Editing a minibinder against a Rhodospirillales thioesterase

The target is a thioesterase from Rhodospirillales.

Target sequence: MNATSADILPLSKVINILRDEDRLTDINGLVPYADFLGVVSAFEGGELVSRLPFREDMIGNYTTRIFHGGVLGALMEQAAYVHLLHDLKRLRLPKVINISINYLRPVVPEDVLAGCITVRQGARIANVRVRSWQTSWNEPVGTADVHFLLPKIRK

Starting binder sequence: DDDDRWMRVRVFPSVIDDDDDGGDLVTVRVISVLWALDADGKLVQYYFHNVVKVKKTPSSSSSSSKVAKFKLKLKTPFGDVDVDVELDV

This is the structural model for those sequences.
């Protein structure tokens, strides 16, 4: 059978399709900065985990071989965004309004993992806390608190 | 130099219906995103949605597994883009 012509859709409708098919983690490939970074999200033991596979171009200091400072922040912001999309009962496209980051350990040339909890989900504001680690959950490389604006639900 | 517009396409297929009772057909939803630079050098993106019913074929790597394999033509503001799609079914 020949393929039909494509419908061009807004991102919000694409995200609804992904949500209905339990594929929200695919959004990492639909957003240019997350796709460029190579962020991959998957469920591990019922928890959503985001992974940043190591690449040599992520090194910010050649002598010490630690990551560019912005790379960890970008991972944690994306992890929080995907996590919140899964947590929301109805589709609303969150908009980041603030991110507060604690850098706890140098990020070495290995994959970085990030996990999240939703601290608060109010009518217009959501707060997601992120922990990032490499070898051990108990030795995080960073944490973040991310605040999102949730648009009003209208008909 | 002639037509060197930067474009990138990513393709995300999934099976949304598979015939029961040994049927040959599978329905595949394809989400595609095109990233491009417009005439002003601004990054633009377009999301495409296709639903295609196609015949399953044997996998080249295993006789016991099947794939859905087909082509799409995306009609974009920058011209038509051909996309090959293959996924395990």
């Amino acid at each position: 059978m020949n393929a039909t012509s494509a419908d061009i859709l807004p991102l919000s409708k694409v995200i609804n399709i992904l949500r209905d098919e339990d594929r929200l983690t695919d959004i990492n490939g639909l957003v240019p900065y997350a796709d460029f970074l190579g962020v991959v999200s998957a469920f591990e033991g019922g928890e959503l985990v985001s992974r940043l596979p190591f690449r040599e171009d992520m090194i910010g200091n050649y002598t010490t071989r630690i990551f560019h400072g912005g790379v960890l922040g970008a991972l944690m912001e994306q992890a929080a965004y995907v996590h919140l999309l899964h947590d929301l009962k109805r589709l609303r496209l969150p908009k980041v309004i603030n991110i507060s980051i604690n850098y706890l350990r140098p990020v070495v040339p290995e994959d970085v993992l990030a996990g999240c909890i939703t601290v608060r989900q109010g009518a217009r504001i959501a707060n997601v806390r992120v922990r990032s680690w490499q070898t051990s959950w108990n030795e995080p490389v960073g944490t973040a608190d991310v605040h999102f604006l949730l648009p009003k639900i209208r008909k | 130099d002639d037509d060197d517009r930067w474009m990138r396409v990513r393709v995300f297929p999934s099976v949304i219906d598979d015939d029961d009772d040994g049927g040959d057909l599978v329905t595949v939803r394809v989400i595609s995103v095109l990233w491009a630079l417009d005439a002003d050098g601004k990054l633009v993106q377009y999301y495409f949605h296709n639903v295609v019913k196609v015949k399953k074929t044997p996998s080249s790597s295993s006789s016991s597994s099947k794939v859905a394999k087909f082509k799409l033509k995306l009609k974009t503001p920058f011209g038509d883009v051909d996309v090959d799609v293959e996924l395990d079914v």

All structures and outcomes here are computed predictions, not experimental measurements.

The first variant makes the edits F12H and W35V. Binder Phe12 hydrogen-bonds through its backbone to target Arg23 and lies against Gly29 and Leu30, while binder Trp35 covers target Gly29, Leu30, Pro32 and Asp35. Predicted affinity decreases, so the starting design remains the current lead. His12 stays on Gly29 and Leu30, but its hydrogen bond shifts to the Gly29 backbone. Val35 reaches only Pro32, which binder Leu43 no longer touches. Lost aromatic surface is a likely cause, though the two edits cannot be separated.

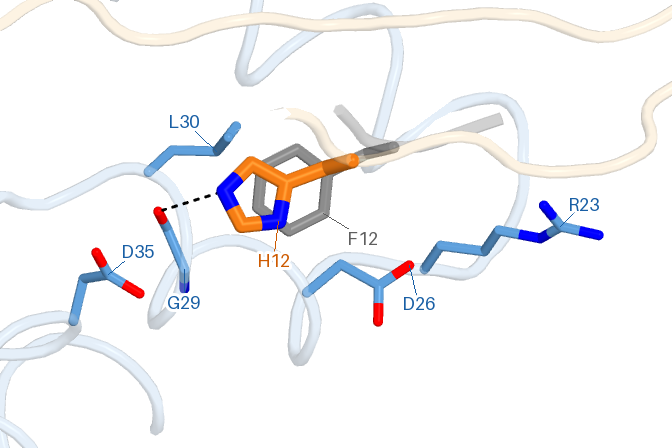
F12H with target Arg23, Gly29 and Leu30; close-ups show the old side chain in gray, the new one in orange and target residues in blue. The close-ups each come from a single predicted structure, whose polar contacts are dashed; the description keeps to bonds found in a majority of the models.

Next come V33A and L43F. Binder Val33 rests on target Leu30, and binder Leu43 on target Pro32. This variant is superior by the score and becomes the current lead. Ala33 only grazes Leu30, while Phe43 keeps the Pro32 contact. Aromatic rings often stack well on proline, and alanine may ease crowding near Leu30, so either edit could be responsible.

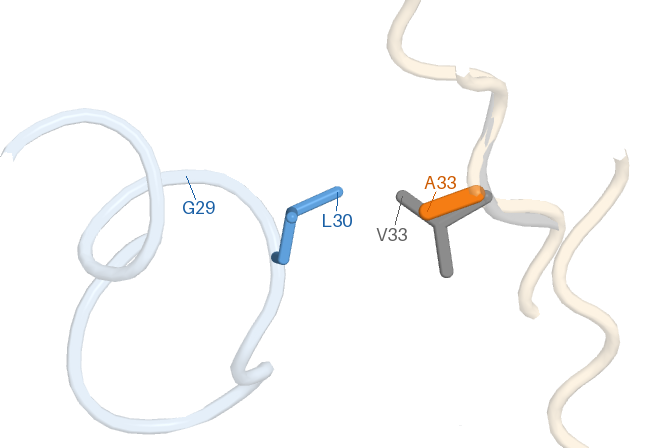
V33A beside target Gly29 and Leu30.

S14K, V44N and V52R are tried together. Binder Ser14 touches target Arg23, binder Val44 has no lasting contact, and binder Val52 just brushes target Thr4. Predicted affinity increases, and all three edits are carried forward. Lys14 lies against target Glu21 as well as Arg23, Asn44 stays off the interface, and Arg52 skims target Met1 and Asn2. Binder Asn50 loses a hydrogen bond to the backbone of target Ser5. A long, positive side chain reaching acidic Glu21 is a plausible benefit, but it is not tested alone.

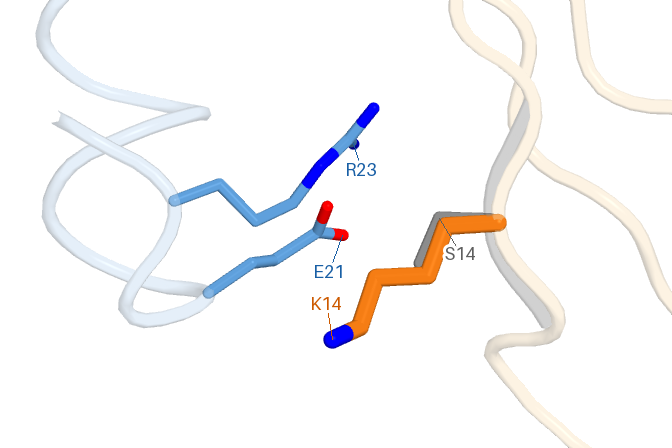
S14K with target Glu21 and Arg23.

The following variant combines S32A and H49S. Binder Ser32 makes no stable target contact, whereas binder His49 pairs backbones with target Asp7 and sits against Leu9 and Ile17. The pair is predicted to be advantageous and joins the current lead. Ala32 remains uninvolved, and Ser49 has only glancing contact with target Ala6, Leu9 and Ile17. Elsewhere, binder Ile16, Tyr46 and Phe48 gain contact with target Glu21, Ile8 and Ala6, respectively, while binder Tyr47 leaves target Val14. The gain may come from the chains settling differently against each other.

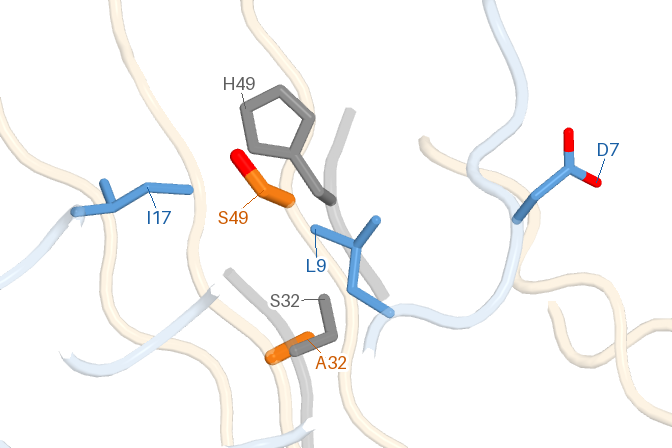
H49S and S32A, with target Asp7, Leu9 and Ile17.

R10Q and I16V alter the binder's first strand, where Arg10 forms a salt bridge with target Asp35 and Ile16 leans on target Glu21. Predicted affinity is about unchanged, and the current lead stays. Gln10 hydrogen-bonds to target Asp35 and the Gly29 backbone, while the shorter Val16 hardly reaches Glu21. The new hydrogen bonds may compensate for the salt bridge.

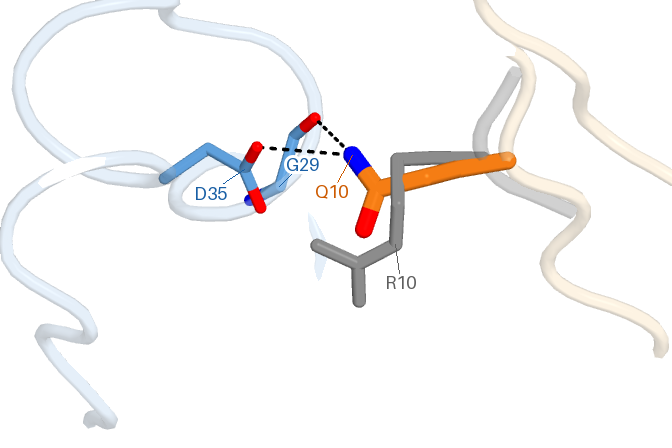
R10Q near target Gly29 and Asp35.

Another variant carries F12Y, P13Y and A33E. Binder Phe12 engages target Arg23, Gly29 and Leu30, while binder Pro13 and Ala33 lightly touch Arg23 and Leu30, respectively. The result is far inferior by the score and is dropped. The complex cannot be modelled with confidence, so no new contacts can explain it. Placing a charge beside hydrophobic Leu30, removing proline's backbone constraint and adding bulk are all possible causes.

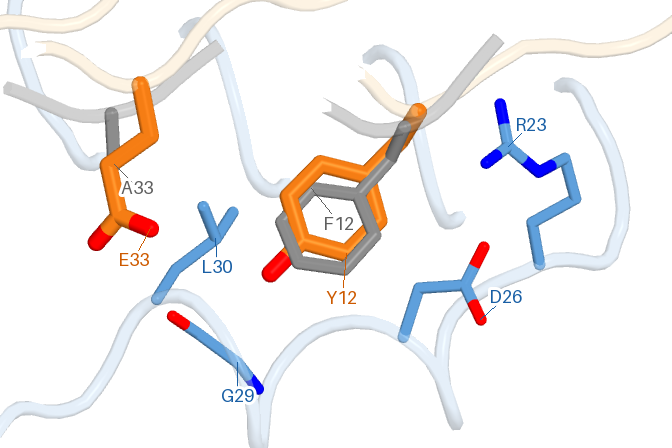
F12Y and A33E, with target Arg23, Asp26, Gly29 and Leu30.

R8H, Y46F and K75V span three binder strands. Arg8 forms a salt bridge with target Asp35, Tyr46 contacts target Ile8, and Lys75 touches target Ser5 while pairing backbones with Ala6. The edits are predicted to be tolerated, without a gain, and are not kept. His8 scarcely meets Asp35, Phe46 holds on to Ile8, and Val75 rests on Ala6 with the backbone bond intact. The contacts at 46 and 75 seem to need neither the hydroxyl nor the charge, and binder Arg10 may suffice for Asp35.

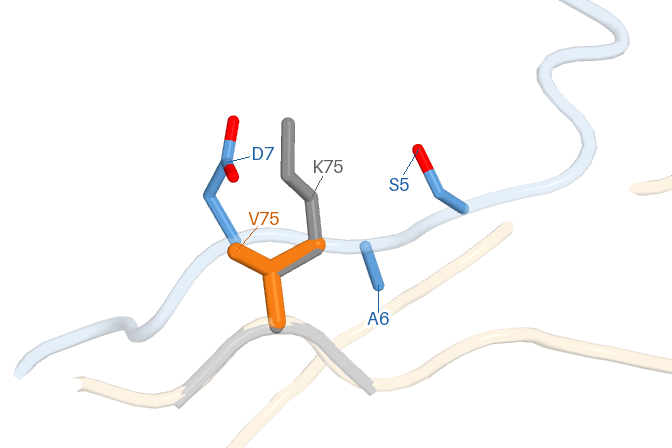
K75V alongside target Ser5, Ala6 and Asp7.

In the variant with V51M and T76W, the replaced binder residues make faint contacts, Val51 with target Met1 and Asn2, and Thr76 with target Ile8. It is level with the current lead by the score and is set aside. Met51 has no persistent partner and Trp76 still only brushes Ile8, although binder Arg29 gains a backbone hydrogen bond to target Arg23. The added bulk apparently finds little to bury.

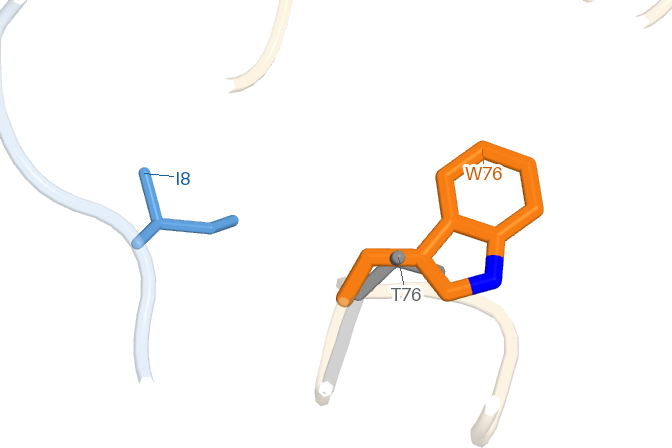
T76W with target Ile8.

I31M, N50R and K53E follow. Binder Ile31 nestles among target Val14, Ile17 and Leu30. Binder Asn50 hydrogen-bonds to the target backbone at Ala3 and Ser5, and binder Lys53 has a backbone hydrogen bond to target Asn2. Predicted affinity decreases, so the current lead is retained. Met31 loses Leu30, Arg50 exchanges the hydrogen bonds for a salt bridge with target Asp7, and Glu53 disengages. Binder Arg29 and Tyr47 gain contacts, but binder Phe48, Leu72 and Lys73 lose ones along target Thr4 to Ala6. A looser hold on the target's N-terminal segment and on Leu30 probably outweighs the gains.

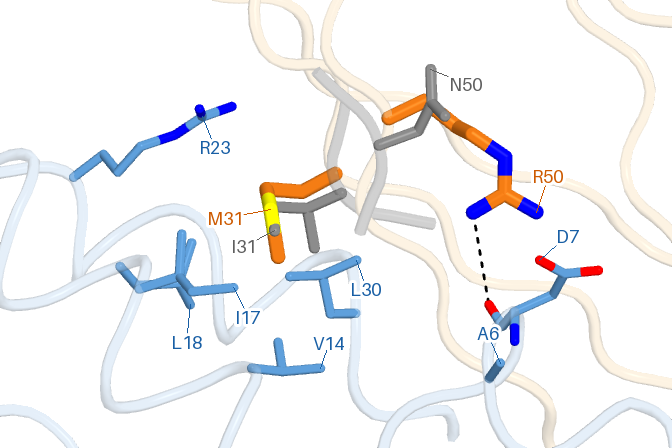
I31M and N50R, with target Asp7, Val14, Ile17 and Leu30.

The next set is I16E, F48Y and K53R. Binder Ile16 contacts target Glu21, binder Phe48 lies along target Ala6, Asp7 and Ile8, and binder Lys53 bonds to target Asn2. Together they are predicted to be damaging and are discarded. Tyr48 keeps the same neighbors, but Arg53 loses Asn2, and Glu16 puts a negative charge beside Glu21. Binder Lys14 gives up its hydrogen bond to the Glu21 backbone and sits near positive target Arg23, while binder Ile31 leaves target Ile17. Repulsion between like charges is a likely contributor.

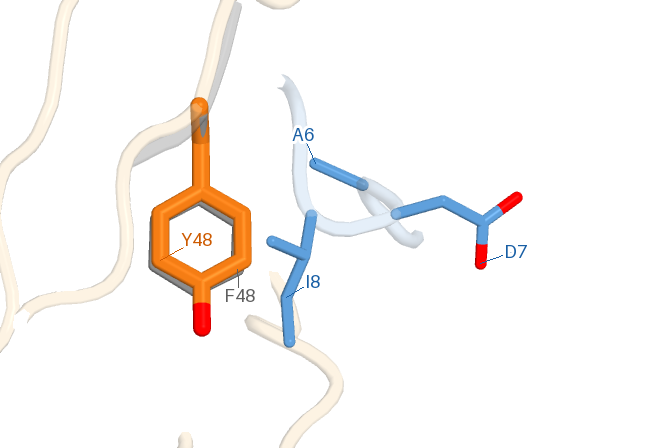
F48Y beside target Ala6, Asp7 and Ile8.

R29Y and R52T replace two binder arginines. Arg29 lies across target Ile17 and Glu21, forming a salt bridge with the latter, and Arg52 touches target Asn2. By the score the variant is inferior, and it is not adopted. Tyr29 keeps both neighbors without the salt bridge, and binder Ile16 slips off Glu21. Thr52 moves to target Thr4, and binder Asn50, Phe70 and Lys71 gain contacts nearby. These additions seem unable to offset a weaker grip on Glu21.

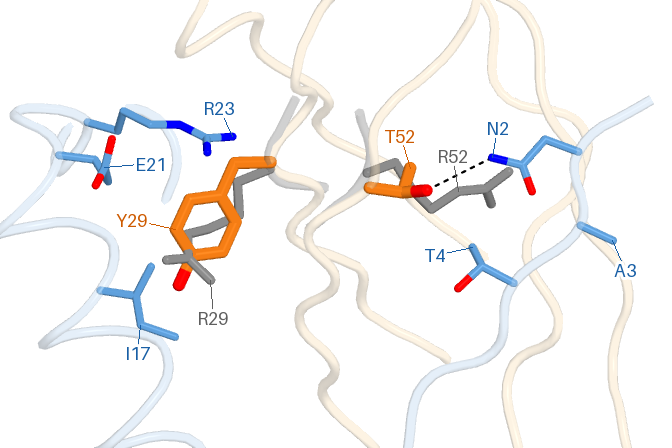
R29Y and R52T, with target Asn2, Thr4, Ile17 and Glu21.

I16V is now paired with Y47P. Binder Ile16 rests on target Glu21. Binder Tyr47 pairs backbones with target Leu9, contacts Leu11 and Leu30, and hydrogen-bonds to the Leu30 backbone. Predicted affinity decreases sharply, leaving the current lead in place. Val16 again just skims Glu21. Pro47 keeps a backbone bond to Leu9 and touches target Leu11 and Val14, but loses Leu30, whose backbone now bonds to binder Gln45. Since I16V is tolerated alongside R10Q, Y47P is the likelier cause: proline lacks tyrosine's reach and hydroxyl, and fits poorly in strands.

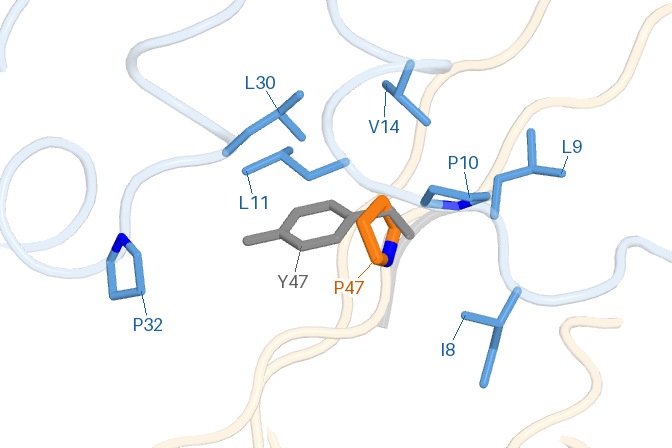
Y47P among target Leu9, Leu11, Val14 and Leu30.

W35F and K66L change binder Trp35, which spans target Gly29 through Pro32 and Asp35, and binder Lys66, a loop residue with no regular target contact. Predicted affinity holds about steady, and neither edit is kept. Phe35 retains Leu30, Pro32 and Asp35, while Leu66 stays clear of the target. Compared with the earlier valine, a smaller aromatic ring appears to cover enough of this patch.

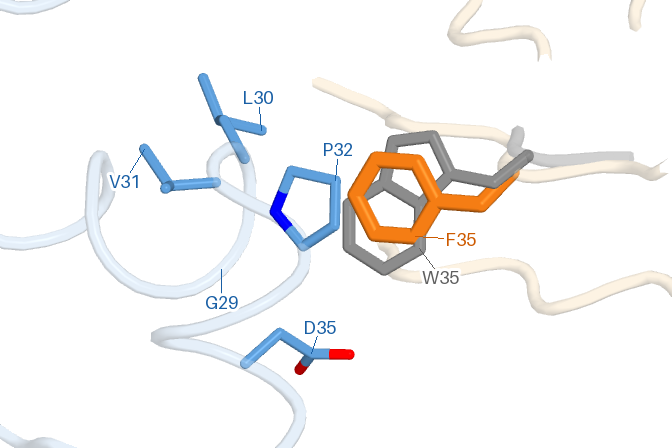
W35F with target Gly29, Leu30, Val31, Pro32 and Asp35.

R29F and T76Y revisit binder Arg29, with its contact to target Ile17 and salt bridge to Glu21, and binder Thr76, which grazes target Ile8. The combination is predicted to be severely damaging and is rejected. Phe29 retains only Ile17, and Tyr76 has no stable contact. Binder Lys14 and Ile16 lose their links to Glu21, Lys14 nears the like charge of target Arg23, and binder Phe12 loses its bond to Arg23. Binder Trp6 does gain a contact with target Phe36. As another bulky residue is tolerated at 76, removing Arg29 probably unravels the network around Glu21.

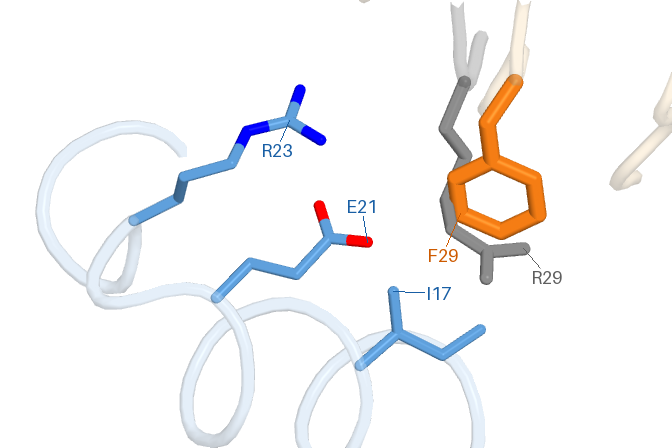
R29F near target Ile17, Glu21 and Arg23.

Y46F is then combined with K73F. Binder Tyr46 contacts target Ile8, and binder Lys73 touches target Ser5 while pairing backbones with Thr4 and Ala6. The score shows essentially no difference, so the current lead stands. Phe46 keeps Ile8, and Phe73 preserves the lysine's contacts while adding target Ala3. Binder Arg52 and Leu72 gain contacts nearby, and binder Pro77 loses Ile8. Backbone pairing seems to matter more at 73 than side-chain identity.

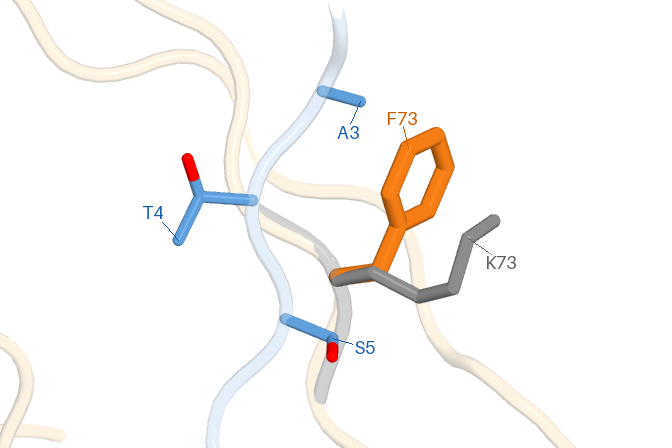
K73F alongside target Ala3, Thr4 and Ser5.

The best design overall is the fourth variant, which carries S14K, S32A, V33A, L43F, V44N, H49S and V52R. It is far superior to the start by the score, and its interface is predicted with confidence.

Final binder sequence: DDDDRWMRVRVFPKVIDDDDDGGDLVTVRVIAALWALDADGKFNQYYFSNVRKVKKTPSSSSSSSKVAKFKLKLKTPFGDVDVDVELDV

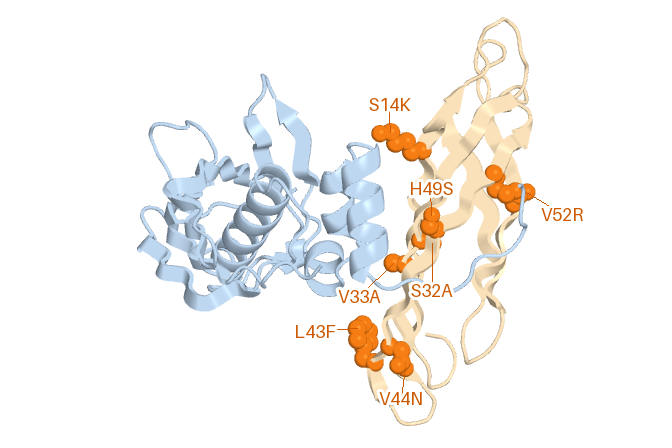
The final complex, with the target in pale blue, the binder in pale orange and side chains that differ from the start as orange spheres.

The predictions favor a binder that covers the target's hydrophobic surface around Leu30 and Pro32. That means tyrosine at binder position 47, an aromatic ring at 35, and probably Phe12 and Ile31, with Ala33 and Phe43 favored as a pair. Around target Glu21, they favor positive charge and aliphatic packing, supplied by binder Arg29 with Lys14 and isoleucine or valine at 16. Target Asp35 is met by binder Arg8 and Arg10, either of which appears replaceable by a suitable polar residue.

Along the target's N-terminal segment, the models favor backbone pairing through binder positions 47, 73 and 75, with side-chain freedom at the latter two. Aromatic rings at 46 and 48, a small residue at 49 and hydrogen bonds from Asn50 accompany that pairing. Because every variant combines edits, these assignments remain inferences. The choices to avoid appear to be proline at 47, an aromatic residue at 29, acidic residues at 16 or 33, a small side chain at 35, and combinations that loosen the target's N-terminal segment.